Antibody Fv design against a Brucellaceae DUF2293 domain-containing protein

Target sequence: MAVSAKRRKDIAQALTLLAPRMPFYDAEQIREAASAPHMRALTAQNAVRLAALAYIRHIYTDYDKLRDEGLDKDSALYWINDQVIEILNQWSATKLMSDSDHSIIP

Starting Fv: VH: EVQLVESGGGLVQPGGSLKLSCAASGFTRSYYYIHWVRQASGKGLEWVGRIKMNGPSPATAYAASMRGRLTISRDDSKNTAFLQMNSLKSDDTAMYYCVIETVDIFTQWGQGTLVTVSS VL: DIVMTQSPLSLSVTPGEPASISCRSSQSLLDVYGLNFLEWYLQKPGQSPQPLIYLASIRASGVPDRFSGSGSGTDFTLKIIRVEAEDAGTYYCMQSISKARTFGQGTRLEIK

Computed backbone of the complex, before any changes:
Amino acid sequence: MAVSAKRRKDIAQALTLLAPRMPFYDAEQIREAASAPHMRALTAQNAVRLAALAYIRHIYTDYDKLRDEGLDKDSALYWINDQVIEILNQWSATKLMSDSDHSIIP
Amino acid sequence: EVQLVESGGGLVQPGGSLKLSCAASGFTRSYYYIHWVRQASGKGLEWVGRIKMNGPSPATAYAASMRGRLTISRDDSKNTAFLQMNSLKSDDTAMYYCVIETVDIFTQWGQGTLVTVSS
Amino acid sequence: DIVMTQSPLSLSVTPGEPASISCRSSQSLLDVYGLNFLEWYLQKPGQSPQPLIYLASIRASGVPDRFSGSGSGTDFTLKIIRVEAEDAGTYYCMQSISKARTFGQGTRLEIK
């Protein structure tokens, strides 16, 4: 279950590639989440994408509040879109959300 | 890696109360969710509720069937979630599991703690 | 709540033969990012559920490659290429697109 040194390096390189201006505090948390055992089946880049988008959604937006108020997932995502984009711009990480890049599913 | 230990199950009379604990161990600096899922003997799995750990808000949610009888709370300093159950009925008899969710996925289940509601 | 319907509810398979379990949801599990929020679990007698598949098609850690998941939207399938004795138990699908998670009724897999 331990994350290999190579896997840690690949995740760190993916963070730099996908979100070069991510603050250190956020990067620590996203790297830990992307290193979780259930993420092992994903490429390092896709593990980072999934972890980073979930982190932004749950930490820097009103997503959880909107879901608790009754919005379905897509409606909540629509409402928070500007909040997510603001964070992605700050992190130079707009590639995280591009649906033209490739599927998270390998 | 996070590991879970449930505790607090036991025999209780109808109308009684019980408080279950779910202690998560292992290192994590990020938010995560603890969910409660129950299973009556010989039956399927039923989601009960959840709480966000380490986040700015507990963001609790409950199954509609359980609303008003449950309170989920947290102690982030001990990585522990609690399920307070009140006005227990015989059909609340079940194995109660806690489950870790990280990055939107259920990743680790506890071994369960048995609650028996019987007169 | 989103209703999850599994079929068959019981399945008896000769070792080495394939098995297939269907799961249908009352609402789409596909989000705007193209992810299907459907998980599969195996519960062996006397044990807690163990993860098999998440996001419809990704195997959880330690799950043998004879297990595969497929489907999108409302119709999903779990396949086992060659069933082994250790695969016996009850299989559940679960949707995770709603905060209120819901499970299928379970499919009991027995080995002949």

The site spans several target helices, the loop around H38 and the C-terminal tail. The heavy chain mainly covers the target from Q29 to D64, while the light chain reaches R67, K73, D74 and the tail. Numbering is sequential along each chain, with no antibody scheme applied. All structures and outcomes here are computed predictions, and none comes from an assay.

Trial 1. When heavy R29Y and D104Y and light Y54T and L55P are applied, binding is predicted to weaken sharply from the starting design. In CDR-H3, heavy D104 forms a salt bridge with target R57 and a hydrogen bond to H58, and tyrosine cannot supply that charge. Also at stake are the bonds from heavy R29 to target E32 and from light framework Y54 to target H38, and the packing of light L55 against target I105. The variant cannot be placed reliably, so no single change can be blamed.

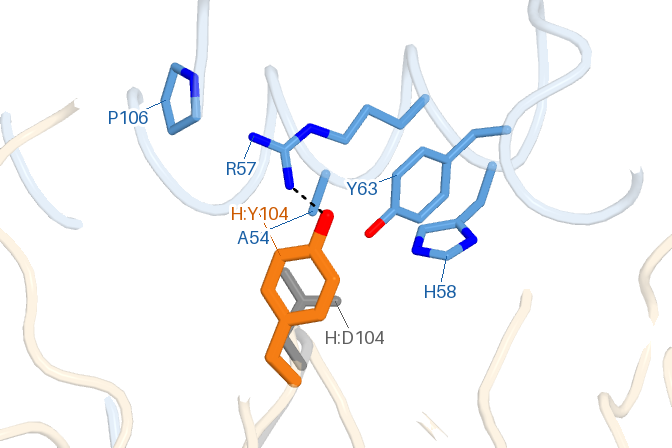
Heavy D104Y near target R57 and H58, with the old side chain gray, the new one orange and target residues blue. Only one of the repeated predictions is pictured each time, with dashes for its possible hydrogen bonds; some don't hold up in repeat predictions, and the text doesn't count them.

Trial 2. The heavy T28H and V103F variant is likely to bind far less avidly than the starting design. Heavy V103 in CDR-H3 fits against target M39, L50 and A51, a hydrophobic patch that may be too tight for a ring. Heavy T28 in CDR-H1 makes a backbone hydrogen bond with target E32. No dependable complex emerges, so crowding remains an inference.

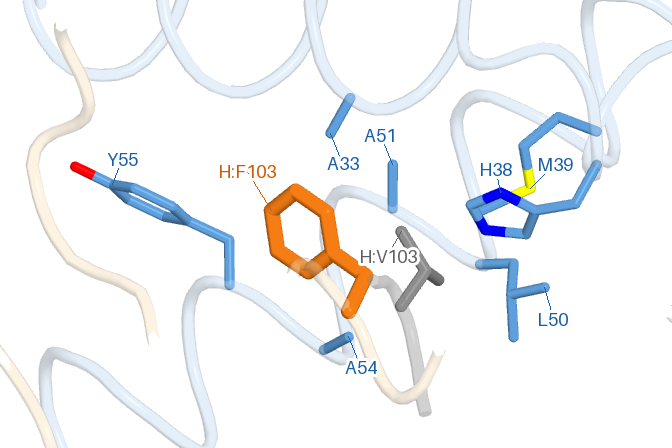
Heavy V103F among target M39, L50 and A51.

Trial 3. For light D31E with I97S, the predicted call is worse. The longer acid in CDR-L1 keeps the salt bridge to target K73 but stops packing against it. Serine in CDR-L3 only grazes that lysine and lacks the isoleucine's backbone hydrogen bond with target R67. Light V32 also loses target D74. Charge pairing alone seems insufficient around target K73.

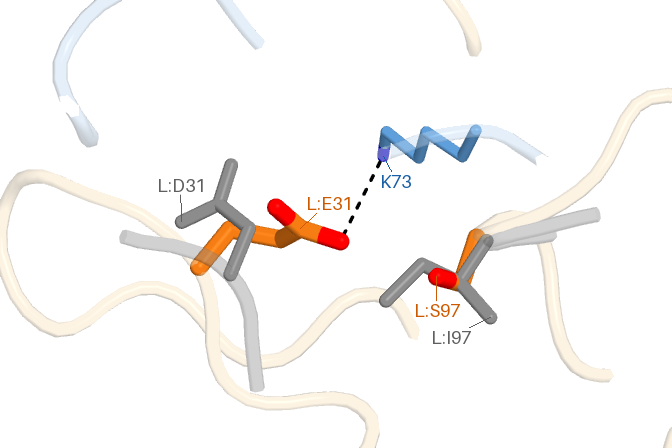
Light D31E and I97S around target K73, with the old binder laid onto the new pose.

Trial 4. The binder with light S96R is predicted to fall far short of the starting design. This CDR-L3 serine has no steady target contact, yet replacing it leaves the binding mode unresolved. A long cation may disturb the loop or repel target K73, which the neighbouring light I97 touches.

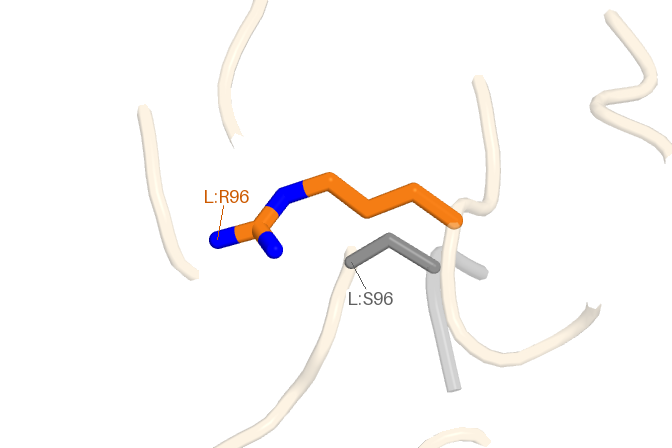
Light S96R, with no target residue close enough to be drawn.

Trial 5. Light S98Y has a predicted consequence for complex formation: a loss. The serine, also in CDR-L3, only brushes target R67, and the tyrosine variant has no reliable placement. There may be too little room for an aromatic ring.

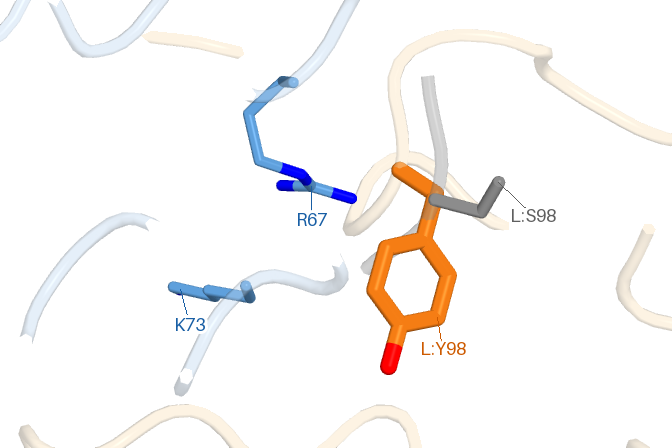
Light S98Y near target R67 and K73.

Trial 6. Model output for heavy Y31I and I105F with light D31G and S57I: greatly impaired binding. Heavy Y31 in CDR-H1 lies against target Y55, H58 and I59 and hydrogen-bonds to the A54 backbone, which an isoleucine side chain cannot do. Light D31G removes the charge paired with target K73. Heavy I105F adds bulk by target H38, as light S57I does by the tail. With no trustworthy pose, these effects cannot be separated.

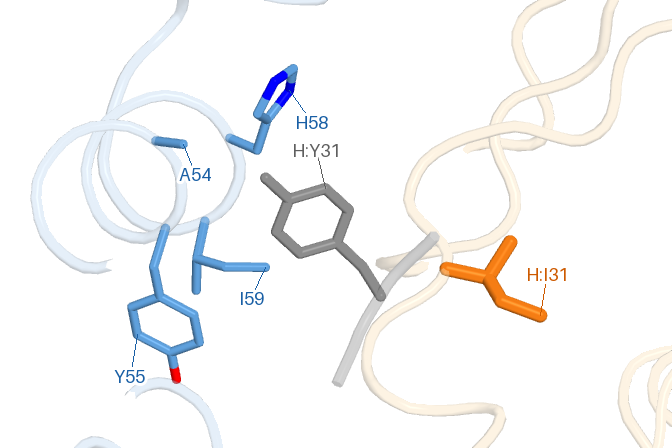
Heavy Y31I beside target A54, Y55, H58 and I59.

Trial 7. When light K99P is applied, modelled contact with the target should strengthen. The CDR-L3 lysine forms a salt bridge with target D68 and hydrogen bonds to the R67 and D68 backbones, whereas proline keeps only the packing against R67. The contacts do not explain the gain, but proline may hold the loop in a favourable shape. The change is carried forward.

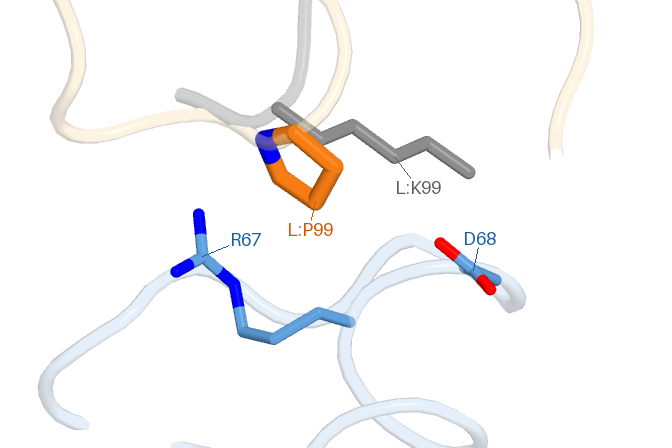
Light K99P beside target R67 and D68.

Trial 8. The variant with heavy Y31D and light I97L, P99T and A100S is expected to bind far less avidly than the best design so far. Aspartate replaces the ring resting on target Y55, H58 and I59 with a small charge that is costly to bury. The light changes remove the new proline and reshape the side chain against target K73. Any could contribute, and the resulting pose is uncertain.

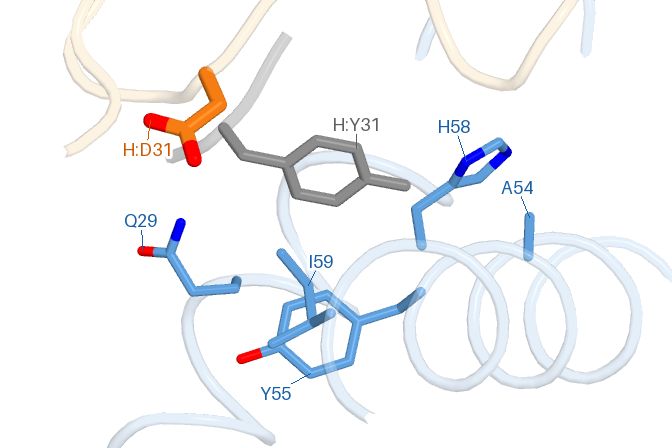
Heavy Y31D near target Y55, H58 and I59.

Trial 9. For heavy R29Y with light S98G, the computed call is worse. The CDR-H1 arginine only skims target Q29 in the current model, while tyrosine packs against E32, and heavy T28 and S30 gain hydrogen bonds. Glycine, like serine, hardly reaches target R67. These contacts leave the loss unexplained, though glycine might loosen CDR-L3.

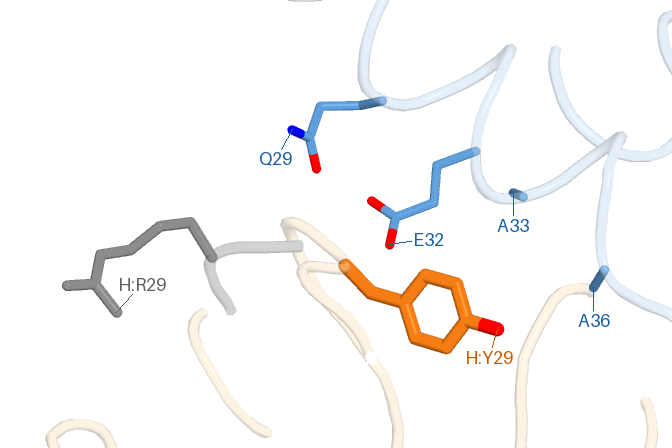
Heavy R29Y near target Q29 and E32, with the old binder laid onto the new pose.

Trial 10. The binder with heavy R50N and V103P and light V32R and L55F is predicted to underperform the best design so far by a wide margin. Heavy R50N removes a CDR-H2 charge paired with target D68, and proline may distort CDR-H3 where valine meets target L50 and A51. The light changes enlarge side chains that rest on target D74 and I105. No credible pose is available to distinguish these causes.

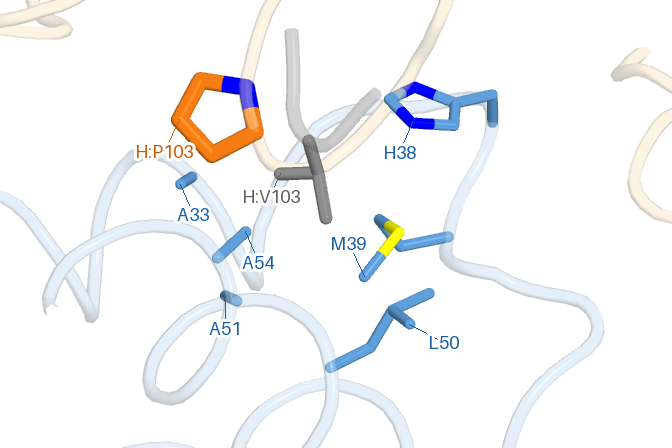
Heavy V103P near target L50 and A51, with the variant laid onto the earlier design's pose.

Trial 11. Heavy Y31R with light I58L brings a predicted loss in complex formation. Arginine keeps target I59 and adds a backbone hydrogen bond with Q29, but gives up Y55 and H58. Leucine in CDR-L2 touches target L42 and I105 just as isoleucine does, although light Y54 loses its bond to the target H38 backbone. The missing aromatic packing is the likelier cause.

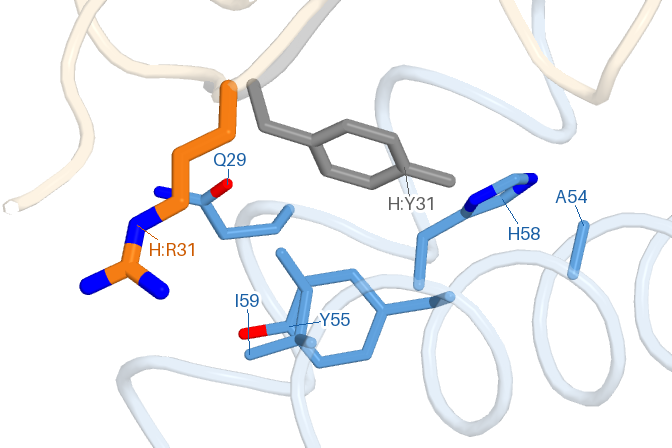
Heavy Y31R among target Q29, Y55, H58 and I59.

Trial 12. Model output for heavy N54R, P56D and T102I with light R101Y: improved binding. Heavy T102 in CDR-H3 only grazes target H38 in the best design so far, whereas the more hydrophobic isoleucine packs against it and makes a backbone hydrogen bond. Heavy F27 gains target E32 and A33, while light P99 slips from target R67. The other new residues make no steady contact, so heavy T102I is a plausible contributor, though it is not tested alone. All four changes are carried forward.

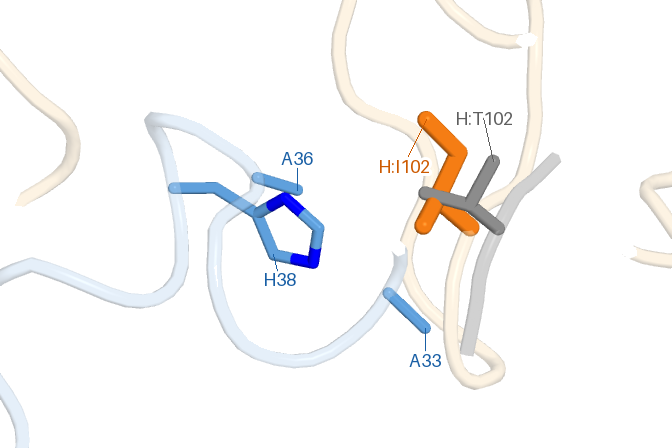
Heavy T102I near target A33, A36 and H38.

Trial 13. When heavy I102T and T107S and light L30Q and A100S are applied, binding is expected to weaken greatly. The restored threonine nearly lets go of target H38, and heavy F27 loses target E32 and A33, reversing contacts gained in trial 12. Heavy S107 still touches target H38, and the two light positions remain marginal to the interface. This supports isoleucine at heavy 102, although the other changes may affect loop shape.

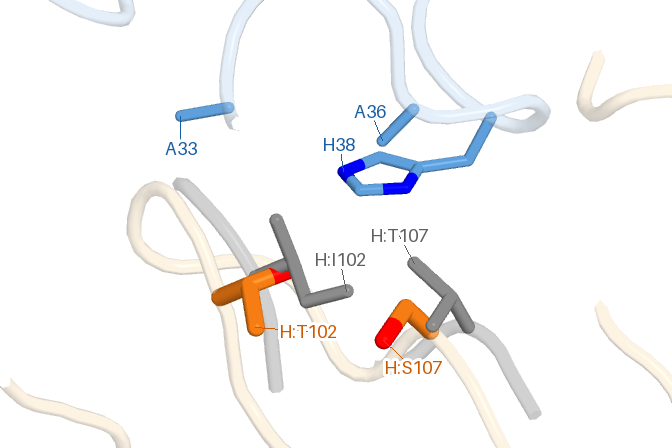
Heavy I102T and T107S near target A33, A36 and H38.

Trial 14. The light I58K and S61G variant is predicted to bind more avidly than the best design so far. In CDR-L2, lysine preserves the packing against target I105 and adds a hydrogen bond to the backbone of the terminal P106, a good use of its long stem and polar tip. Glycine, like serine, only brushes the target loop around P37. Heavy I102 shifts from target H38 to A36, while heavy T107 gains target P37 and a hydrogen bond to H38. Both changes are carried forward.

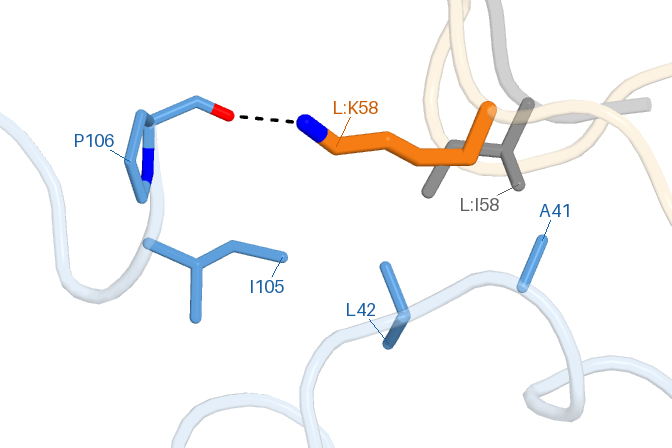
Light I58K near target L42, I105 and P106.

Trial 15. For light K58I with A100S, the predicted call is worse. Isoleucine lies against target L42, I105 and P106 but cannot make lysine's hydrogen bond, and heavy T107 loses its recent gains. Light 100 has no steady contact in either form. The polar bond may matter more than extra packing, but an indirect cost from the serine remains possible.

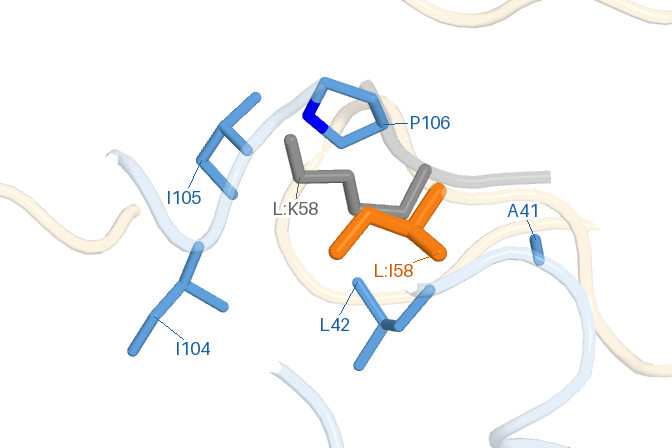
Light K58I beside target L42, I105 and P106.

Trial 16. The binder with heavy S30G, Y31D and S57P and light P99S is computed to fall far below the best design so far. Aspartate loses the tyrosine's contacts with target A54, Y55 and H58 and scarcely reaches I59. Nearby, heavy F27 loses target E32 and A33, and heavy G30 holds target Q29 only through a backbone bond. Heavy P57 makes no steady contact, and light S99 meets target G70 but lacks proline's rigidity. Removing the ring again looks costly, though it is not isolated.

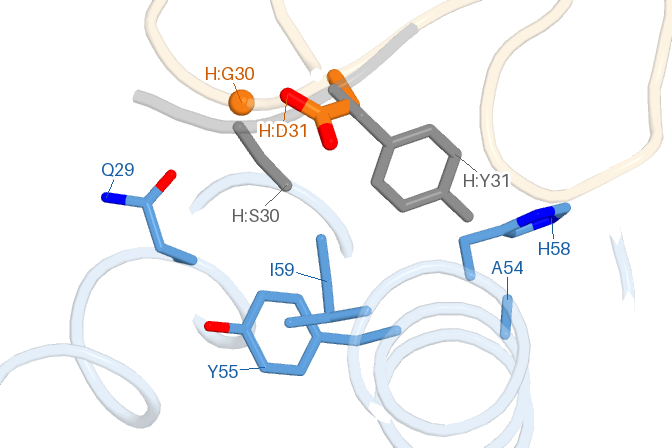
Heavy Y31D and S30G near target Q29, Y55, H58 and I59.

Trial 17. Heavy F106L with light G61S makes no clear difference to predicted complex formation. Heavy 106 in CDR-H3 has no steady contact with either side chain, and the restored serine rests on target P37. Heavy I102 returns from target A36 to H38, while heavy T107 loses target P37 and its bond to H38. These exchanges appear to balance, and neither change is kept.

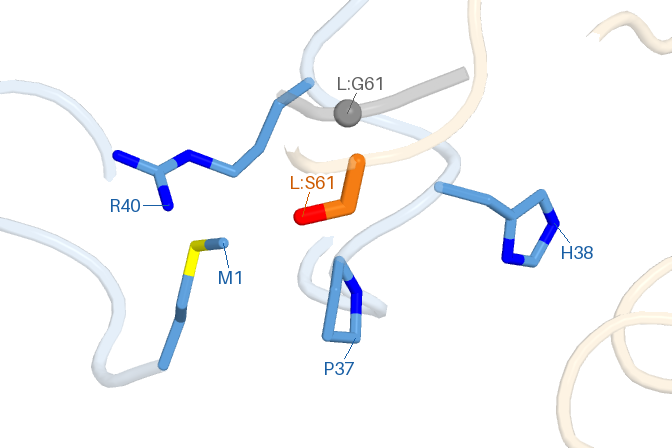
Light G61S near target P37, H38 and R40.

The best design overall comes from trial 14 and is predicted to bind far better than the start. It carries heavy N54R, P56D and T102I with light I58K, S61G, K99P and R101Y.

Final Fv: VH: EVQLVESGGGLVQPGGSLKLSCAASGFTRSYYYIHWVRQASGKGLEWVGRIKMRGDSPATAYAASMRGRLTISRDDSKNTAFLQMNSLKSDDTAMYYCVIEIVDIFTQWGQGTLVTVSS VL: DIVMTQSPLSLSVTPGEPASISCRSSQSLLDVYGLNFLEWYLQKPGQSPQPLIYLASKRAGGVPDRFSGSGSGTDFTLKIIRVEAEDAGTYYCMQSISPAYTFGQGTRLEIK

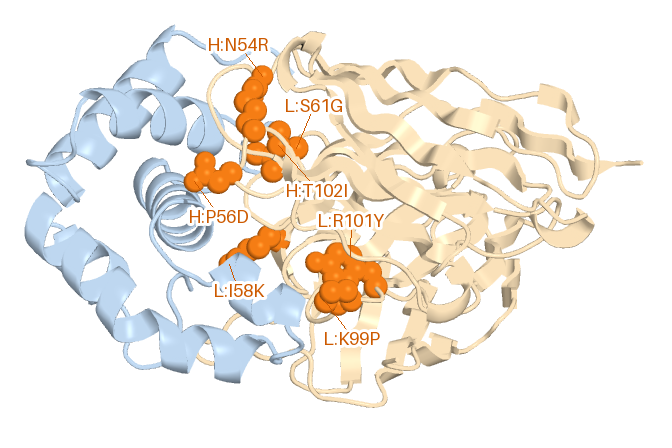
The whole final complex, with the target pale blue, the binder pale orange and side chains that differ from the start as orange spheres.

On the heavy chain, the predictions favor an aromatic Y31 against target Y55, H58 and I59, a compact hydrophobic V103 against target M39, L50 and A51, and isoleucine at 102 beside target A36 and H38. Matched charges surround this core: heavy D104 with target R57, heavy K52 with target D64, and light D31 with target K73. On the light chain, they favor hydrophobic I97 against target K73, Y54 at target H38, lysine at 58 reaching the target's tail, and proline at 99, the only gain traced to a single change.

The predictions argue directly against arginine at light 96 and tyrosine at light 98. Less certainly, because the changes come in groups, they also favor avoiding a nonaromatic heavy 31, a ring or proline at heavy 103, broken charge pairs, and thinner packing around target K73.